A helical surface that sets greasy side chains beside charged ones poses a chemical problem: a binder has to cover the nonpolar parts without depriving nearby acids of hydrogen-bond partners. Here that surface belonged to a DnaA N-terminal domain-containing protein from an unclassified member of candidate division Zixibacteria, and the binder was a nanobody. All structures and binding effects were computed, and none was measured experimentally.

Target sequence: MVKEGGNAFEQLPTGFEDQEEWQVEVYANLKRVSDWIAESIPGPKGERLLQVELDRKLDEYKEKSFGWMVKQAQKAQLNEVLCGQPDQKGQDMILSSTYLVSREQREDFRTVVRLLAKEYRSKGLVFECTGPRVPNDSVW

Starting nanobody: EVQLVESGGGLVQTGDSLRLSCAASGSLSDMIFMAWFRQAPGKQRELVARVGPGGSTIYADFAKVRFTISRDTAKQTVYLQMSSLRPEDTAVYYCAVIRISGSYWGQGTQVTVSS

Residues were numbered sequentially along each chain, without an antibody numbering scheme. In the starting model, the binder's Ile32 in CDR1 and Ile98 and Ile100 in CDR3 gathered around the target's Trp68. Ile32 also reached target Val112, while Ile100 extended to Leu115, Leu116 and Glu119. In CDR2, Pro53 rested against target Asp108 and Thr111, and both Ser56 and the Gly54 backbone hydrogen-bonded to Asp108.

Compared with the starting design, the binder carrying S101N in CDR3 showed a gain in predicted affinity. Ser101 had only grazed the target's Glu119, whereas asparagine settled against it, probably because the longer polar side chain could reach the acid. Although the binder's Pro53 lost its packing with target Asp108, this variant became the running best.

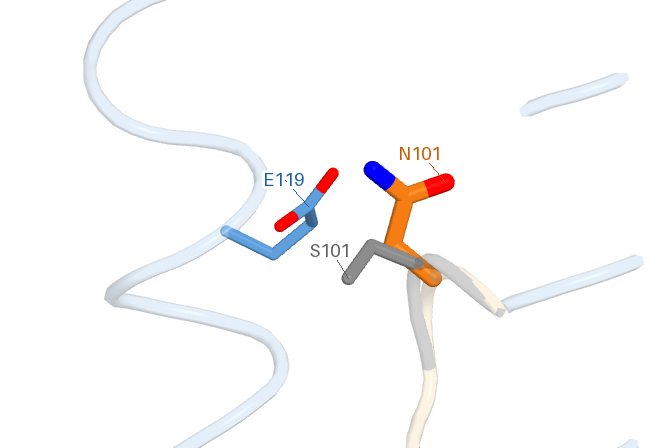
S101N is shown beside Glu119, with the old side chain gray, the new one orange and target residues blue. Here and below, any dashes link polar atoms that lie close in one sampled model; the description keeps to bonds found in a majority of the models.

What S29N in CDR1 and R50Y in CDR2 produced together was much weaker predicted binding. Position 29 lost its light touch on target Arg114 and Leu115. Arg50 had brushed target Lys71, but tyrosine lay against Phe66 and Gly67 and hydrogen-bonded to the Glu63 backbone. The nanobody shifted, pulling Ile100 off target Leu115 and both Ile100 and Asn101 off Glu119. The new contacts apparently could not repay that loss, and the pair was dropped.

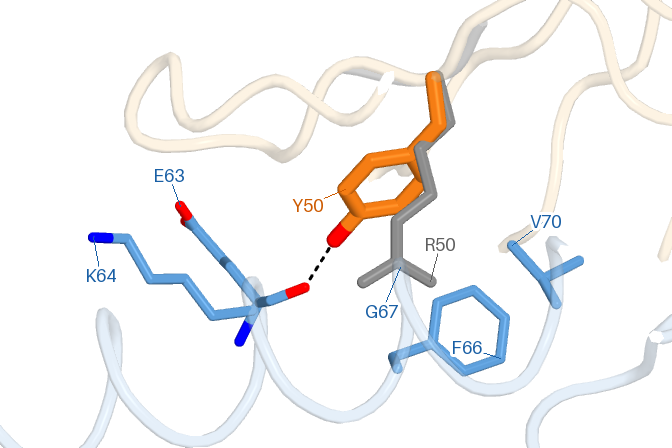
R50Y is shown with target Glu63, Lys64, Phe66, Gly67 and Val70, with the old binder laid onto the new pose.

Following R99S and N101S in CDR3, the modelled complex showed impaired binding. Position 99 skimmed the target's Trp68 with either side chain. Restoring Ser101 reduced the contact with target Glu119 to a graze, while binder Pro53 regained Asp108. Undoing the earlier gain was the likeliest cause, though R99S may have contributed. Asn101 stayed.

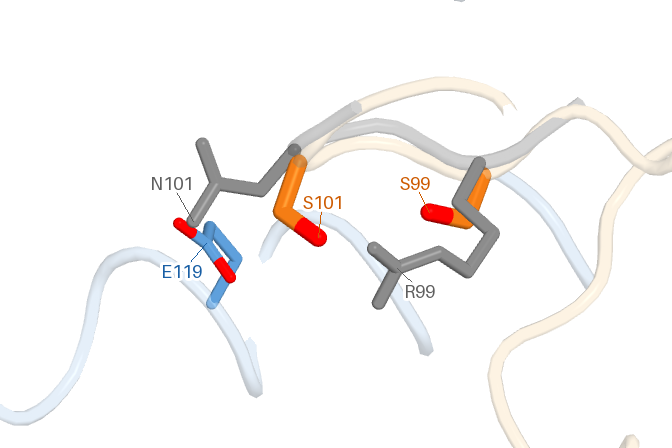
N101S and R99S are shown with target Glu119.

With G54A and S56A swapped into CDR2, the nanobody ended up a stronger binder in the prediction. Ala54 kept the backbone hydrogen bond to target Asp108 and added packing against Glu107 and Asp108. Ser56 had leaned on target Glu104 and bonded to Asp108; Ala56 instead lay against Gln105 and Asp108 and bonded to the latter through its backbone.

Elsewhere in the binder, the Gly55 backbone also bonded to Asp108, Pro53 returned to it, and Asn101 exchanged packing on Glu119 for a hydrogen bond. Backbone NH groups suit a carboxylate well, and the small methyl groups may have helped seat the loop around it. Both replacements were carried forward, their separate contributions unknown.

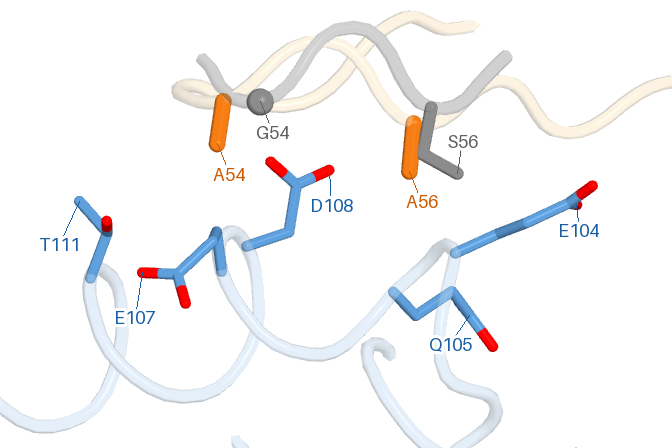
G54A and S56A are shown with target Glu104, Gln105, Glu107, Asp108 and Thr111.

Set against the running best, F33Y in CDR1 with R99M in CDR3 came out roughly tied in predicted binding. Both positions remained at the fringe of the target's Trp68, and the tyrosine also brushed Lys71. A salt bridge appeared between binder Asp30 and target Lys118 without an evident net benefit, perhaps because exposed charges are already well served by water. Neither replacement was kept.

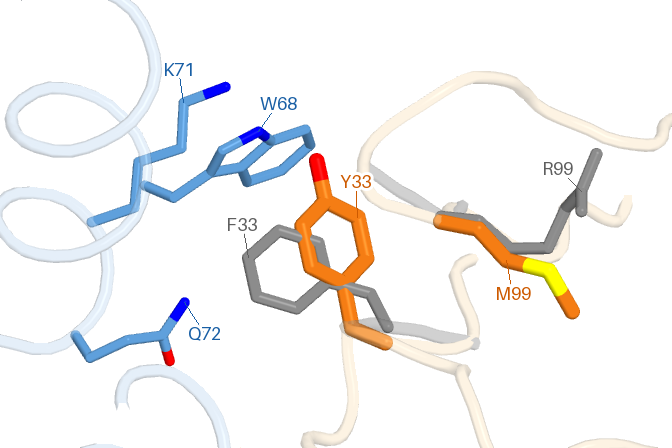
F33Y and R99M are shown near target Trp68, Lys71 and Gln72.

In comparison to the running best, the binder carrying G52D in CDR2 showed a large loss of predicted affinity. Gly52 had sat just within reach of the target's Asp108, and with aspartate there the complex could not be modelled reliably. A plausible reading was that the new side chain crowded the loop and brought one negative charge up against another. Glycine was retained.

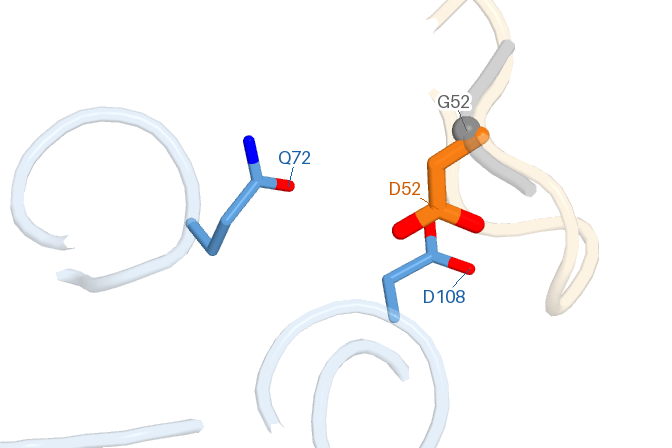
G52D is shown with target Gln72 and Asp108, with the variant laid onto the earlier design's pose.

R50D in CDR2 combined with I100N in CDR3 produced far weaker predicted binding. In the running best, Arg50 now hydrogen-bonded to the backbone of target Lys71, and Ile100 covered Trp68, Leu115, Leu116 and Glu119. The variant had no dependable binding orientation and was discarded. Aspartate could not donate arginine's hydrogen bond, and asparagine was a polar match for a largely greasy patch, so either might have been responsible.

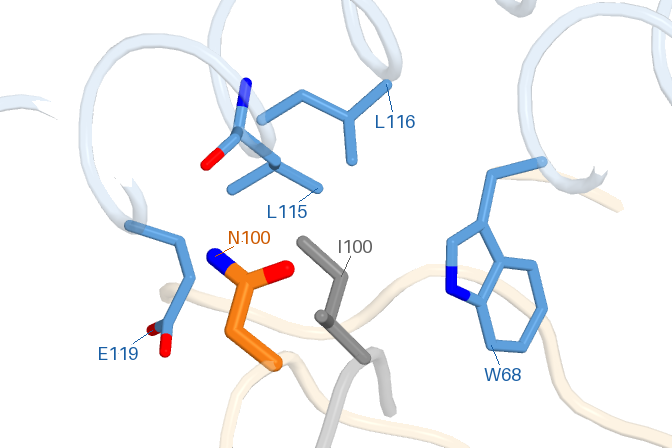
I100N is shown with target Trp68, Leu115, Leu116 and Glu119, with the variant laid onto the earlier design's pose.

After R50I and I100V at those same positions, the complex showed severely impaired binding in the prediction. Again no trustworthy arrangement emerged. Valine preserved the nonpolar character of position 100 but had less reach across the target's leucines, while isoleucine offered no side-chain donor for the Lys71 backbone. The two effects could not be separated, and both replacements were dropped.

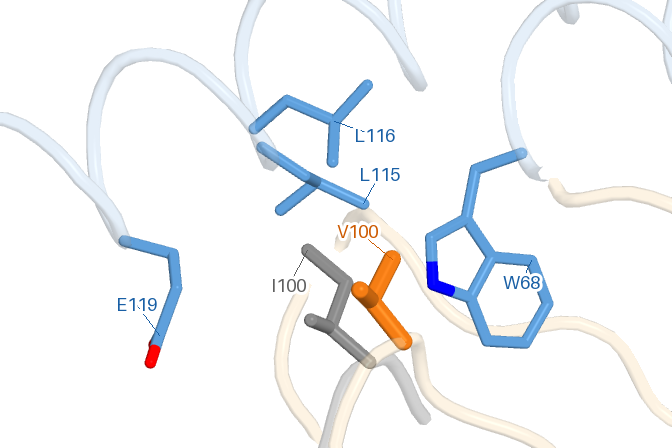
I100V is shown with target Trp68, Leu115, Leu116 and Glu119, with the variant laid onto the earlier design's pose.

Swapping P53G into CDR2 left the nanobody a weaker predicted binder. Proline's packing on target Asp108 and Thr111 gave way to a backbone hydrogen bond to Asp108. The binder's neighboring residues suffered too: Ala54 and Ala56 stopped packing on that acid, and Gly55 lost its bond to it. A glycine directly after Gly52 may have made the loop too flexible to hold its shape. Pro53 remained.

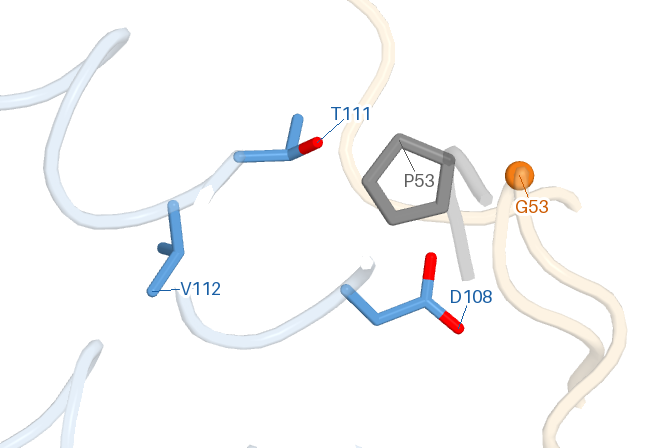
P53G is shown with target Asp108, Thr111 and Val112.

Between the running best and a variant with R50L in CDR2 and I98V in CDR3, the predicted advantage went heavily to the running best. Leucine could not form Arg50's bond to the target's Lys71 backbone, and valine shortened a side chain that had rested on Trp68. The model gave no convincing placement, and the pair was rejected. Every variant lacking Arg50 had fared very poorly, which suggested that it mattered, but each had also carried another replacement.

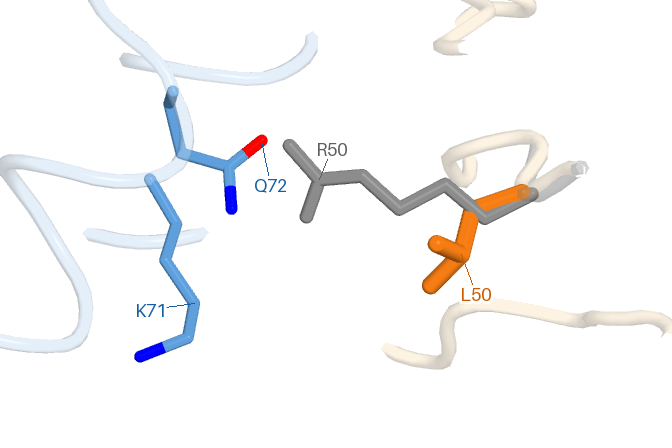
R50L is shown with target Lys71 and Gln72, with the variant laid onto the earlier design's pose.

Relative to the running best, the binder carrying A54V in CDR2 and N101G in CDR3 showed a steep loss of computed affinity. Val54 preserved alanine's contacts with target Glu107 and Asp108, whereas Gly101 gave up the hydrogen bond to Glu119 and made no lasting contact. That pointed toward position 101, although strain from the branched valine could not be excluded. Neither was adopted.

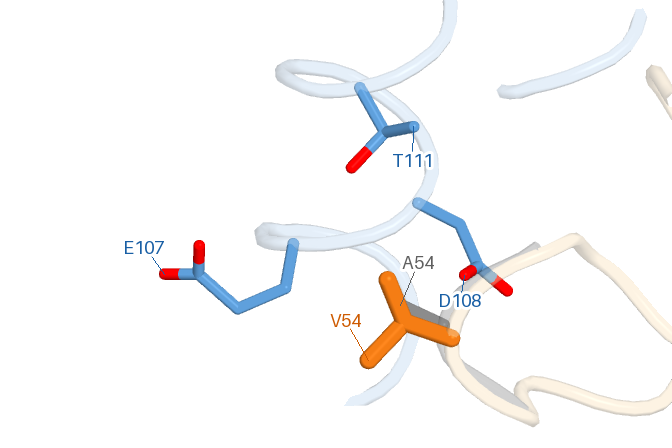
A54V is shown with target Glu107, Asp108 and Thr111.

What M31L in CDR1 and I100L in CDR3 produced was tighter predicted binding. Leu31 only brushed the target's Leu115, as methionine had, and Leu100 covered the same Trp68, Leu115, Leu116 and Glu119 as isoleucine. The contacts therefore did not explain the gain. Leucine branches farther from the backbone and may have fitted the patch more comfortably, but neither replacement was tested alone. The pair entered the running best.

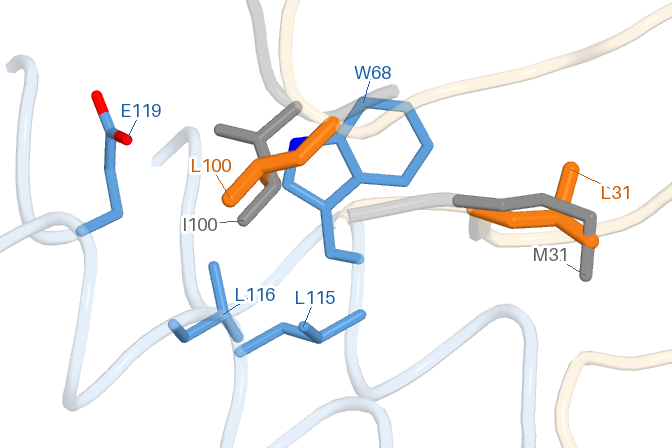
I100L and M31L are shown with target Trp68, Leu115, Leu116 and Glu119.

Following S103D in CDR3, the complex showed essentially unchanged predicted binding. Neither serine nor aspartate made lasting contact with the target, so the added charge presumably stayed in water. Ser103 was kept.

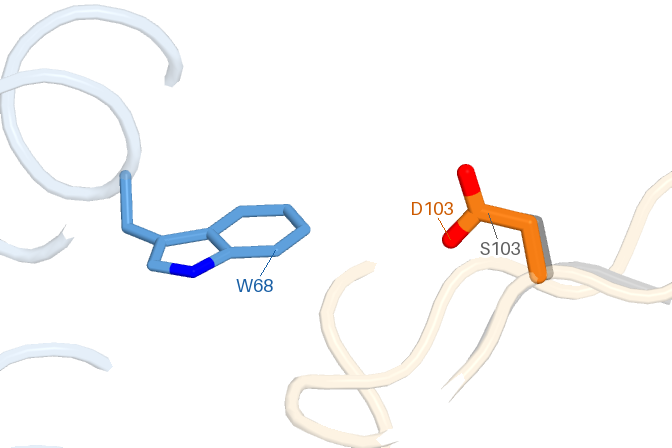
S103D is shown with target Trp68.

With T57L swapped into CDR2, the nanobody was predicted to bind much like the running best. Neither residue engaged the target, despite lying next to the stretch that held Asp108. Extra nonpolar surface apparently earned nothing without a partner to cover, and Thr57 stayed.

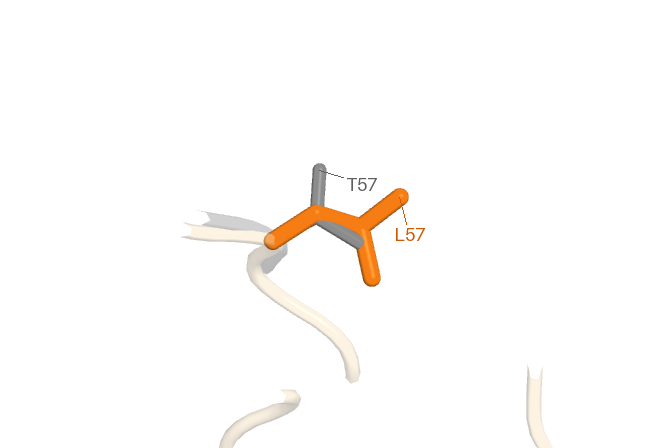
T57L is shown, with no target residue close enough to be drawn.

P53A plus T57L, both in CDR2, versus the running best was a near tie in computed binding. Ala53 traded proline's packing on target Asp108 and Thr111 for a backbone hydrogen bond to Asp108. Leu57 just grazed target Glu104, and binder Ile32 slipped off Val112. These changes seemed to balance, and the variant was not carried forward.

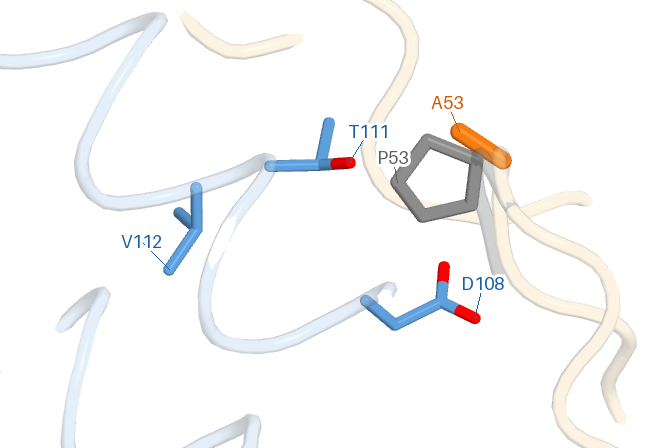
P53A is shown with target Asp108, Thr111 and Val112.

In comparison to the running best, the binder carrying A56G in CDR2 showed no appreciable change in predicted affinity. Glycine lost the packing on target Gln105 but kept the backbone bond to Asp108, and the binder's Thr57 gained a backbone hydrogen bond to Gln105. The main chain appeared to matter more here than the methyl group. Ala56 was retained.

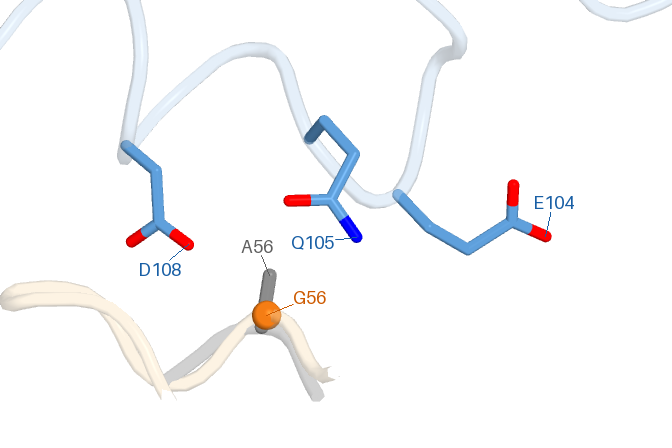
A56G is shown with target Glu104, Gln105 and Asp108.

On its own, P53A produced virtually unaltered predicted binding. Packing on target Asp108 and Thr111 again gave way to a backbone bond to Asp108, which alanine, unlike proline, had an NH group to supply. Glycine had made that bond too, but alanine preserved the neighboring contacts, suggesting that a methyl group restrained the loop sufficiently. The running best kept Pro53.

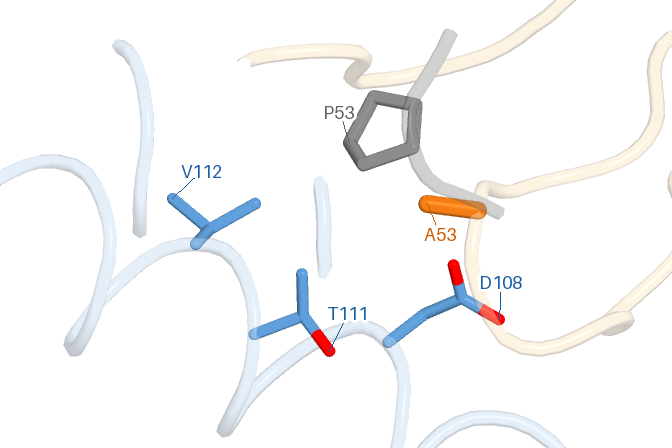
P53A is shown with target Asp108, Thr111 and Val112.

The best design overall carried M31L, G54A, S56A, I100L and S101N. It was predicted to bind far better than the starting nanobody, with a confidently modelled interface.

Final nanobody: EVQLVESGGGLVQTGDSLRLSCAASGSLSDLIFMAWFRQAPGKQRELVARVGPAGATIYADFAKVRFTISRDTAKQTVYLQMSSLRPEDTAVYYCAVIRLNGSYWGQGTQVTVSS

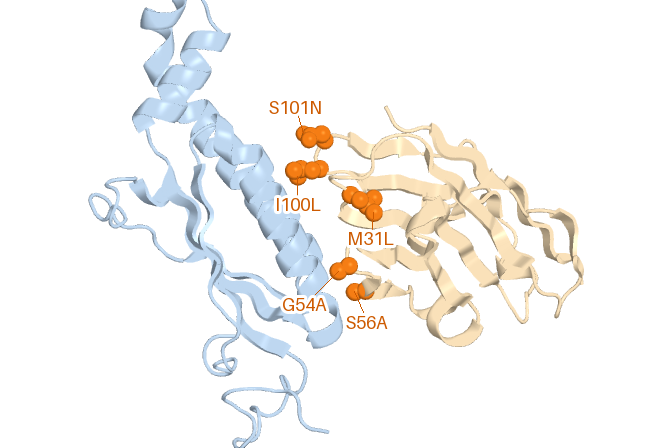
The whole final complex is shown with the target pale blue, the binder pale orange and the side chains that differ from the start as orange spheres.

The predictions favored a binder that covered the target's greasy patch and offered hydrogen bonds to the acids flanking it. Binder Ile32, Ile98 and Leu100 supplied sizeable aliphatic side chains around target Trp68, with Ile32 reaching Val112 and Leu100 spanning Leu115 and Leu116. At one edge, asparagine at binder position 101 suited target Glu119. At the other, a compact CDR2 presented the backbone of residues 54 to 56 to Asp108, with glycine at 52, proline or alanine at 53, alanine at 54, and alanine or glycine at 56. The binder's Ile58 rested against target Gln105, and Arg50 bonded to the Lys71 backbone.

The clearest things to avoid were aspartate at binder position 52 and glycine at 53, each unfavorable alone. On the less certain evidence of paired replacements, the predictions also discouraged losing Arg50 or Asn101, shortening Ile98, and making position 100 smaller or polar. The replacements tried at positions 57 and 103, which made little or no contact, left predicted binding about where it was.